A leucine on a helix, its greasy side chain lying among small, nonpolar and basic neighbors, marked the binding site on cyclic pyranopterin monophosphate synthase, an enzyme of molybdenum cofactor biosynthesis. The binder was a minibinder of 63 residues.

Target sequence: MPPRLTHLDDHGACRMVDVGGKEPTARRAVATAVVRMASETLGLIRSGDAAKGDVLSAARLAGVMAAKKTADLIPLCHPLGLDAVQVDFHFQEPDALTIEACASVHARTGVEMEAMTAAAISALTVYDMVKAVDRGVVIEHVRLEAKSGGRSGDWRRDHAD

Starting binder: SRQEQNERIYYYIYRKLAKTDVGDPEEKQELVEDVERLSRENAGNAVLRRKLAEMIDGIRDLQ

The two are predicted to dock like this:
Amino acid sequence: MPPRLTHLDDHGACRMVDVGGKEPTARRAVATAVVRMASETLGLIRSGDAAKGDVLSAARLAGVMAAKKTADLIPLCHPLGLDAVQVDFHFQEPDALTIEACASVHARTGVEMEAMTAAAISALTVYDMVKAVDRGVVIEHVRLEAKSGGRSGDWRRDHAD
Amino acid sequence: SRQEQNERIYYYIYRKLAKTDVGDPEEKQELVEDVERLSRENAGNAVLRRKLAEMIDGIRDLQ
């Protein structure tokens, strides 16, 4: 039995009844980035050191702003009026932070690049905010985890589980 | 420097954002109004004002 794909909200995919291919549909994408650092640096992020503001707040805002600018950065992407962008953080003890970006739209094209851009720029913002204490921080990957909607259907990364 | 002054304003906004429940429309709007006030108070600083306008747009879209 193939596993069932799960929608991320109640506004999941709407089926197009028109074969024209230009109908707007609900589209979602989830991307992640993993940022590896010294365990002491992760601790500073967790404690919310007040000296230069909150690292996670800055990275969240930067990711949302970047998602909205994706068409300016990626030449083959078209401007989209995003319905929502969410950026969440997961501490991966002892030495990594996972950034999870979710983008959604009602449009004729998907939002994979917007989610990917949000995750990537959030990760660069984490680097920028902590580089004075840890220049060795590495963004280990930026990758798509899932997408839903559109004529190509749903996709989810297989984590071999 | 002008850049250092701009950065202090950005860091102030990040701190305030950390204390803002972005799921609460009233709290989110209060933050937006603070950023708008900072923009008006710095009318001669085009670089800052452009960045603040982008931040306002981003804040409105936070979930």

That leucine, the target's L61, was met by the binder's first and third helices, while the binder's tail reached a neighboring strand. Every structure and every effect on binding described here came from computation, not experiment. Each round made substitutions in the incumbent, the best design up to that point.

## Round 1: L62Q and Q63L

In the binder's tail, L62 lay against the target's R60 and V64, and Q63 against A84. Next to the incumbent, the L62Q/Q63L variant was predicted to bind less well. L63 still reached A84, but Q62 kept only R60, suggesting that a polar amide was a poor partner for the target's valine.

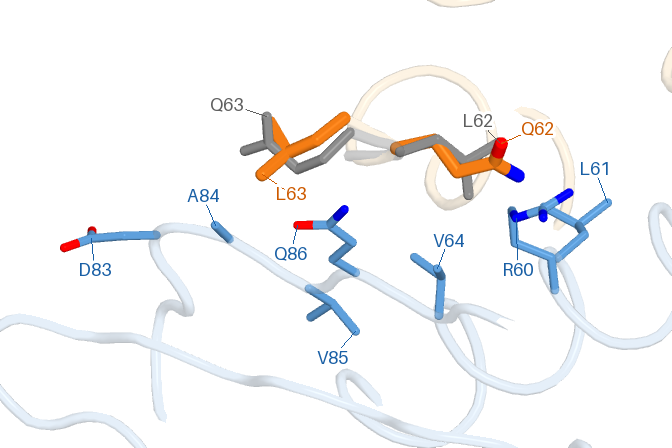
L62Q and Q63L near target R60, V64 and A84, with old side chains in gray, new ones in orange and target residues in blue. Throughout, dashed lines are the polar contacts of just the one model drawn; the text follows the consensus of the predictions, so the two can differ.

## Round 2: Y11F and E54Y

Y11, in the binder's first helix, touched target K52, while E54, in the third, formed a salt bridge with K69. Calculations indicated that Y11F with E54Y disfavored complex formation. F11 moved to target M129, and Y54 rested on M65 and K69, hydrogen bonding to the M65 backbone. These contacts may not have repaid the lost charge pair.

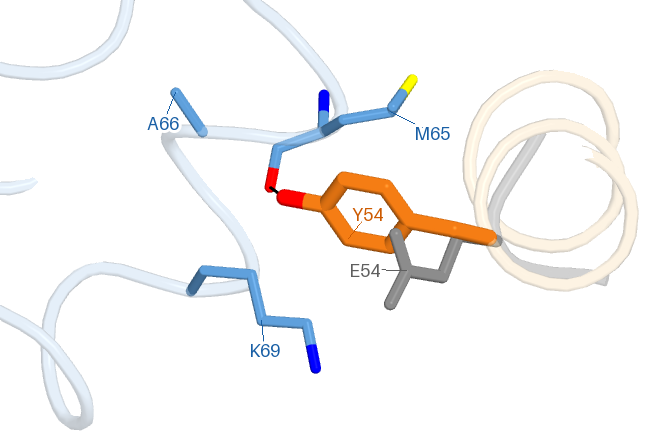
E54Y beside target M65, A66 and K69.

## Round 3: L17E and L62A

Binder L17, in the first helix, contacted target S57 and L61, and L62 covered R60 and V64. Put simply, L17E with L62A was predicted to make the binder stick far less tightly. No reliable pose emerged. Charging one leucine position and truncating the other plausibly removed too much nonpolar surface.

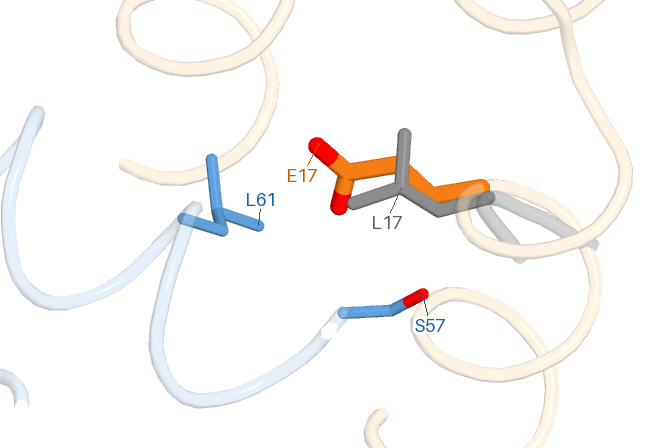
L17E near target S57 and L61, with the variant laid onto the earlier design's pose.

## Round 4: I59L and L62F

The binder's I59, in the third helix, leaned on target L61, close to where L62 met R60 and V64. The I59L/L62F variant was predicted to bind far worse than the incumbent. Its placement was uncertain, leaving no contacts to explain the result. Both residues remained hydrophobic, so shape may have mattered.

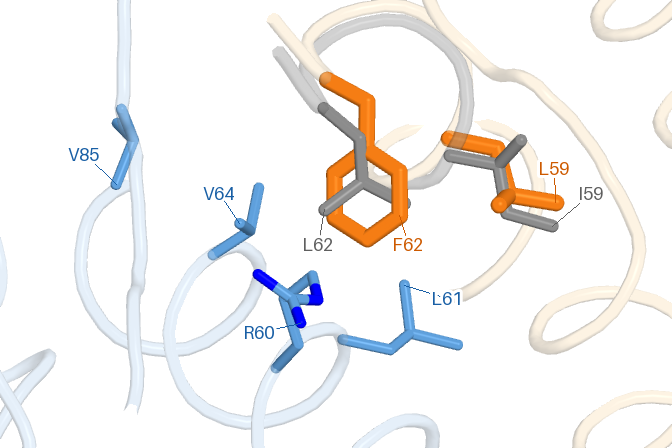
L62F and I59L with target R60, L61, V64 and V85.

## Round 5: R15F and I59M

Binder R15, in the first helix, only grazed target G53, whereas I59 touched L61. By calculation, R15F with I59M disfavored the complex. F15 found no lasting partner, and M59 still met target L61. The contacts did little to explain the loss.

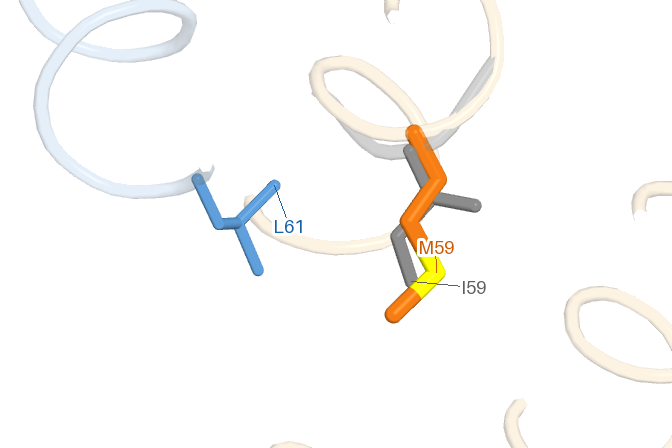
I59M next to target L61.

## Round 6: A18Y and Q63L

A18, in the binder's first helix, sat against target D54 and hydrogen bonded through its backbone to S57; Q63 touched A84. The A18Y/Q63L binder was expected to hold the target much less tightly. It could not be placed with confidence. A tyrosine may have been too bulky where the backbone approached the target so closely.

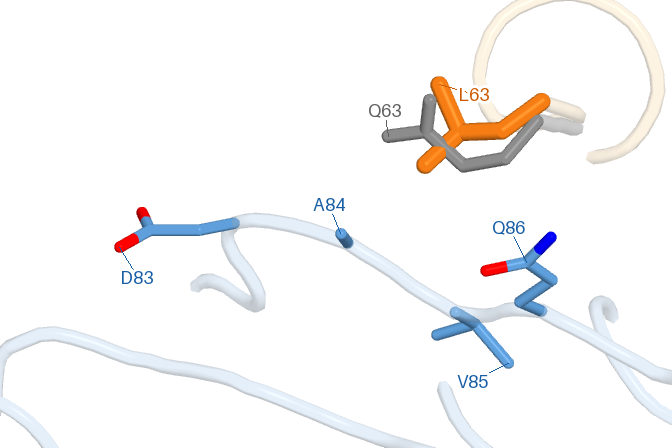
Q63L beside the target stretch from D83 to Q86.

## Round 7: R15Q and L62E

Binder R15 had only its glancing contact with target G53, while L62 rested on R60 and V64. Compared with the incumbent, the R15Q/L62E variant was predicted to bind far more weakly. No dependable pose was found. Although glutamate could in principle pair with R60, it probably suited the nonpolar V64 poorly.

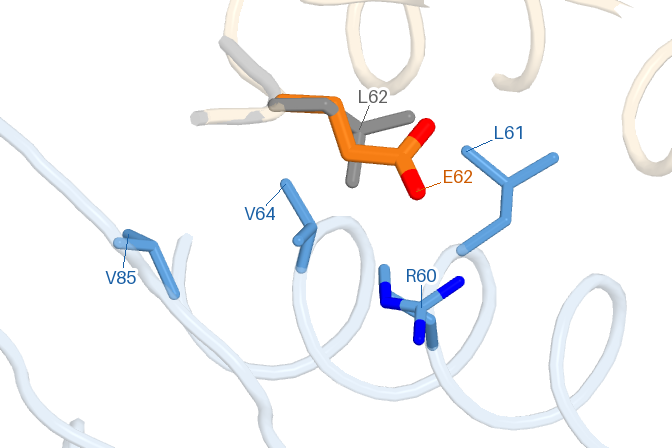
L62E among target R60, L61, V64 and V85.

## Round 8: R15K and Q63L

These substitutions replaced the binder's R15, at the fringe near target G53, and Q63, against A84. Calculations indicated that the pair was roughly neutral toward complex formation, and the incumbent stayed.

K15 made no persistent contact. L63 kept A84, and its backbone hydrogen bonded to target R60 and V85. The backbones of binder Y14 and D61 gained bonds to S57 and V85, respectively, but L17 and I59 left target L61. Gains and losses may have balanced. The apparent tolerance of Q63L cast suspicion on its earlier companions, L62Q and A18Y.

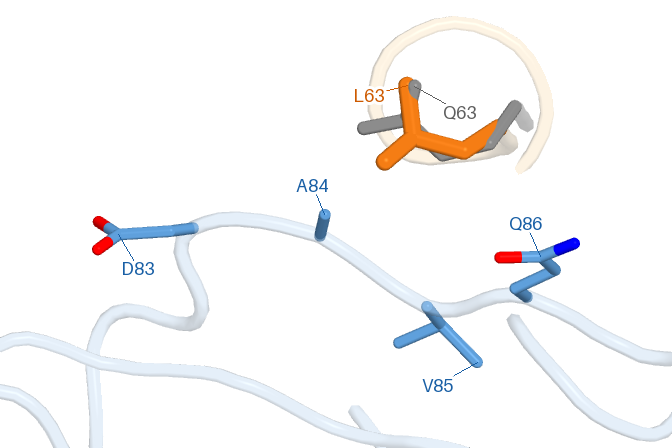
Q63L with target D83, A84, V85 and Q86.

## Round 9: I59T and D61E

In the binder's third helix, I59 contacted target L61, and D61 formed a salt bridge with K68. In the model, I59T with D61E loosened the binder's grip. T59 scarcely reached the target's leucine, and E61 touched V64 and K68 without the salt bridge. Binder R15 settled against G53, but Q63 left A84. Reduced nonpolar cover and the missing charge pair could both have contributed.

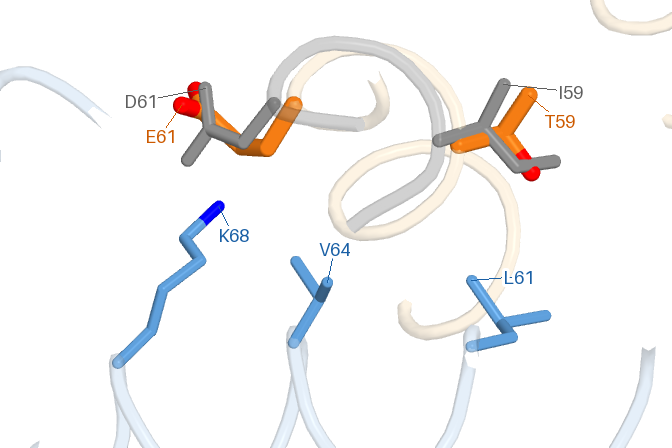
D61E and I59T facing target L61, V64 and K68.

## Round 10: G58A and D61L

G58, in the binder's third helix, merely brushed target L61, V64 and M65, while D61 was paired with K68. Next to the incumbent, the G58A/D61L variant was predicted to bind far better, and it became the new incumbent.

The binder's A58 packed against V64 and M65. Its new L61 spread over V64, K68, L82 and D83 and formed a backbone hydrogen bond with V85, as did Q63. Binder Y14 gained a backbone bond to S57 and contact with target L61, which L17 and I59 relinquished. Alanine probably filled a gap and steadied the helix, while leucine buried a nonpolar patch that included the lysine's hydrocarbon stem. Neither substitution was tested alone.

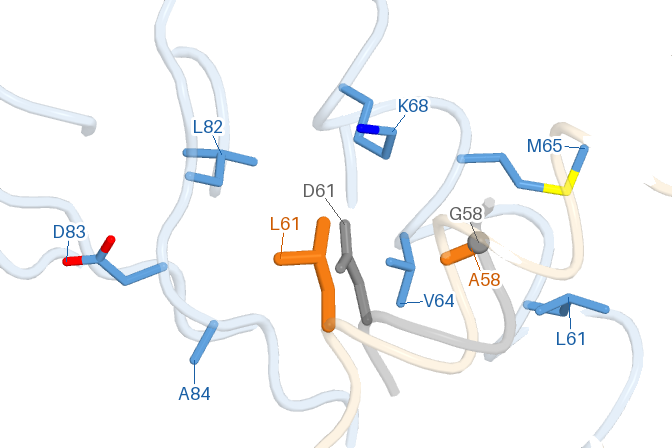
D61L and G58A with target V64, M65, K68, L82 and D83.

## Round 11: Y14H and E54D

Y14, in the binder's first helix, covered target A58 and L61 and bonded through its backbone to S57; E54 paired with K69. Calculations indicated that Y14H with E54D worked against complex formation. The binder's D54 preserved the salt bridge. H14 touched target D54 and A58 but lost L61 and S57, so the smaller, more polar ring was the likelier cause.

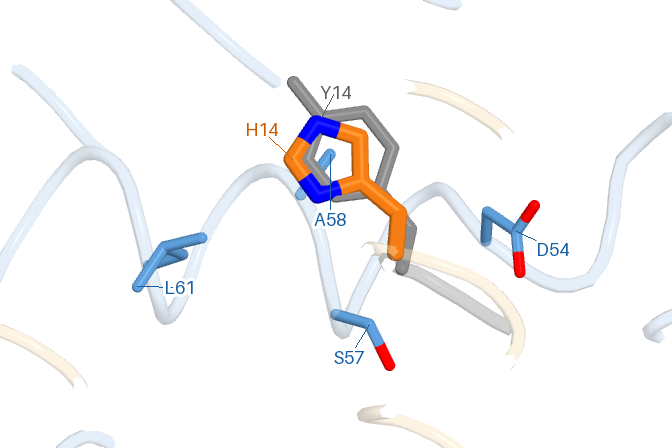
Y14H near target D54, S57, A58 and L61.

## Round 12: Y14L and E54Y

Binder Y14 again began on target S57, A58 and L61, and E54 on K69. Put simply, Y14L with E54Y was predicted to make the binder stick less tightly. L14 reached the same residues without the hydrogen bond, and Y54 touched K69 without a salt bridge. Binder L17 also lost S57, and M55 lost M65. As in round 2, removing the acid may have been costly, though leucine could also have been an inadequate replacement for a ring.

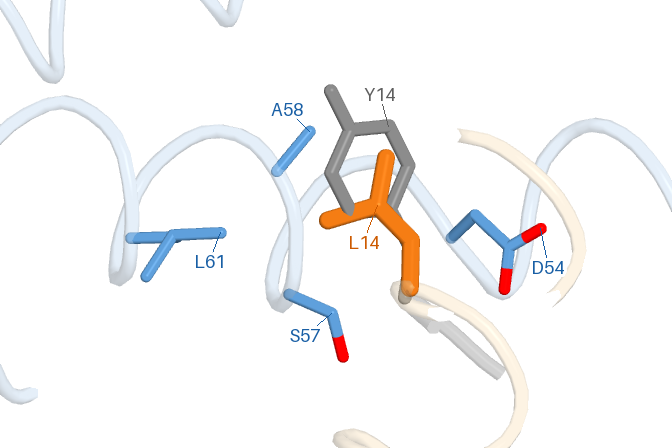
Y14L with target D54, S57, A58 and L61.

## Round 13: Y11F and L61D

Binder Y11 touched target K52, and the binder's L61 lay across V64, K68, L82 and D83. The Y11F/L61D variant was computed to bind worse than the incumbent. F11 shifted to M129, and binder A18 left target D54. D61 regained the K68 salt bridge and kept the backbone bond to V85, but gave up the leucine's packing. Burial seemed more valuable here than charge pairing, although Y11F clouded the comparison.

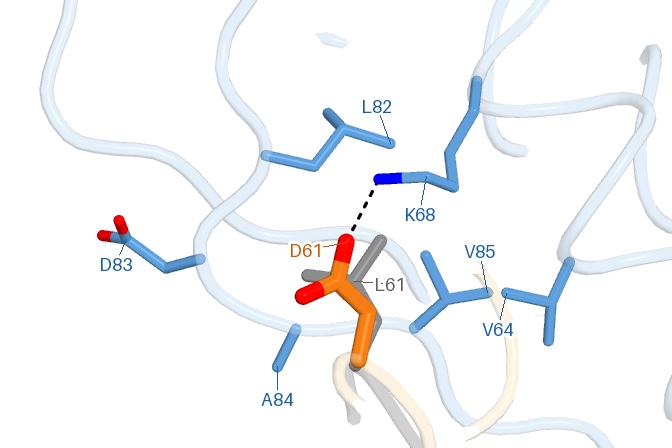
L61D beside target V64, K68 and L82 through V85.

## Round 14: Y14K and L17R

The binder's Y14 lay on target A58 and L61, and both it and L17 contacted S57. By calculation, Y14K with L17R strongly disfavored the complex. The binder adopted a different pose, with K14 against target T109 and R17 against L76. Positive charges were probably unwelcome on a nonpolar patch already flanked by basic residues.

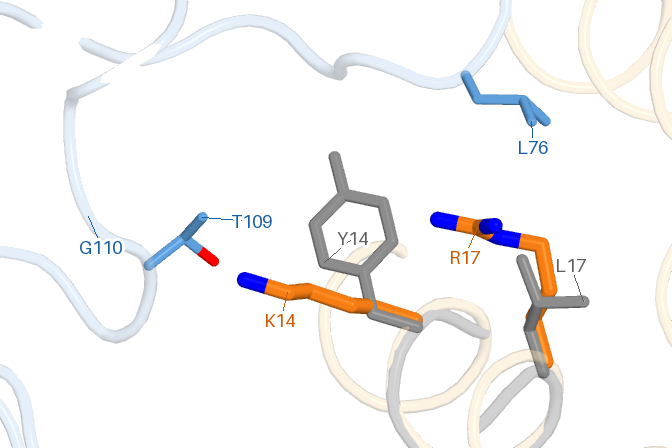
Y14K and L17R near target L76, T109 and G110, with the old binder laid onto the new pose.

## Round 15: Y14F and L62M

Binder Y14 covered target A58 and L61 and bonded to S57, while L62 met R60 and V64. Together, Y14F and L62M were predicted to tighten the binder's hold, and the variant became the incumbent.

F14 kept the tyrosine's contacts, including the backbone bond, so the hydroxyl appeared dispensable. M62 added target L61 to R60 and V64, although binder Q63 lost its backbone bond with V85. Flexible, unbranched methionine may have fitted this surface more closely, but the credit could not be divided.

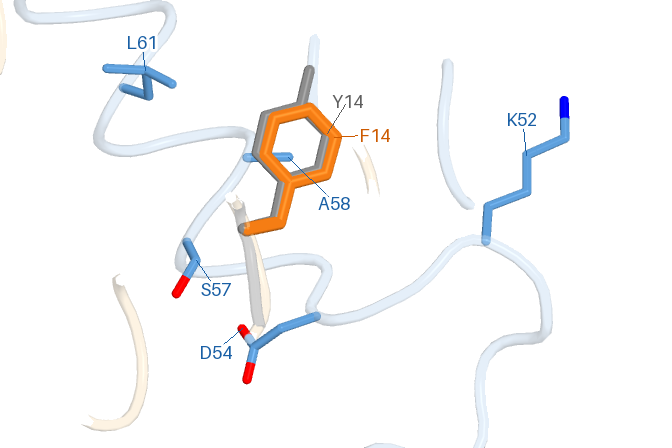
Y14F with target K52, D54, S57, A58 and L61.

## Round 16: F14G and L17M

Binder F14 rested on target A58 and L61 and bonded to S57, which L17 also touched. Against the incumbent, the F14G/L17M variant was predicted to bind far worse. G14 barely reached target D54 and S57. M17 contacted S57 and L61, binder Y11 gained G53, and Q63 recovered its bond with V85. These additions apparently could not replace the ring, and glycine may also have weakened the helix.

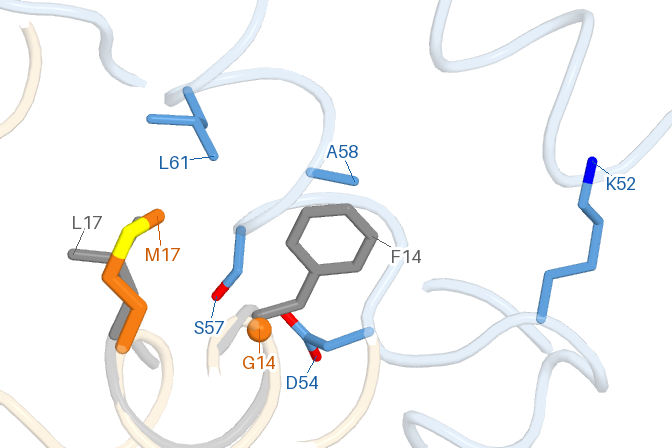
F14G and L17M near target S57, A58 and L61.

## What the target favored

The best design came from round 15. It carried Y14F, G58A, D61L and L62M, had a confidently modelled interface, and was predicted to bind far better than the starting binder.

Final binder: SRQEQNERIYYYIFRKLAKTDVGDPEEKQELVEDVERLSRENAGNAVLRRKLAEMIDAIRLMQ

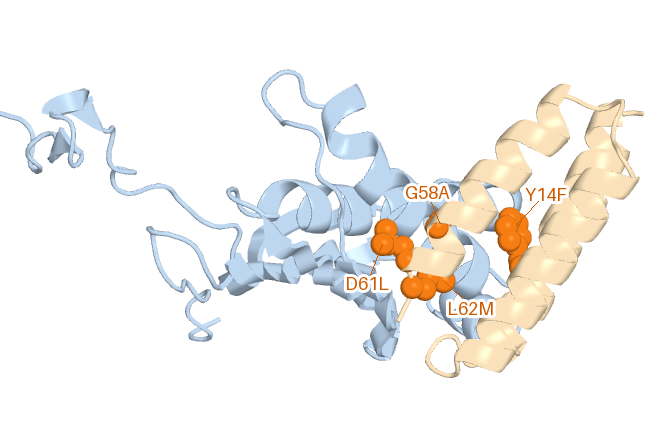
The final complex, with the target in pale blue, the binder in pale orange and side chains that differ from the start as orange spheres.

The predictions favored a continuous nonpolar cover over the target's L61, V64 and M65. On the binder, that meant a six-membered aromatic ring at 14, methionine at 55, alanine at 58, leucine at 61 reaching toward target L82, and methionine or leucine at 62. Around this core, the preferred designs kept leucine at 17, a small residue at 18, an acid at 54 opposite target K69, and backbone hydrogen bonds to S57 and V85. Position 63 appeared more forgiving.

Because substitutions came in pairs, individual preferences remained inferences. The predictions argued against charge at binder positions 14, 17 and 62, loss of the ring at 14, bulk at 18, and a polar, tiny or aromatic residue at 62. Opposite target K68, they favored a hydrophobic side chain over the obvious salt bridge.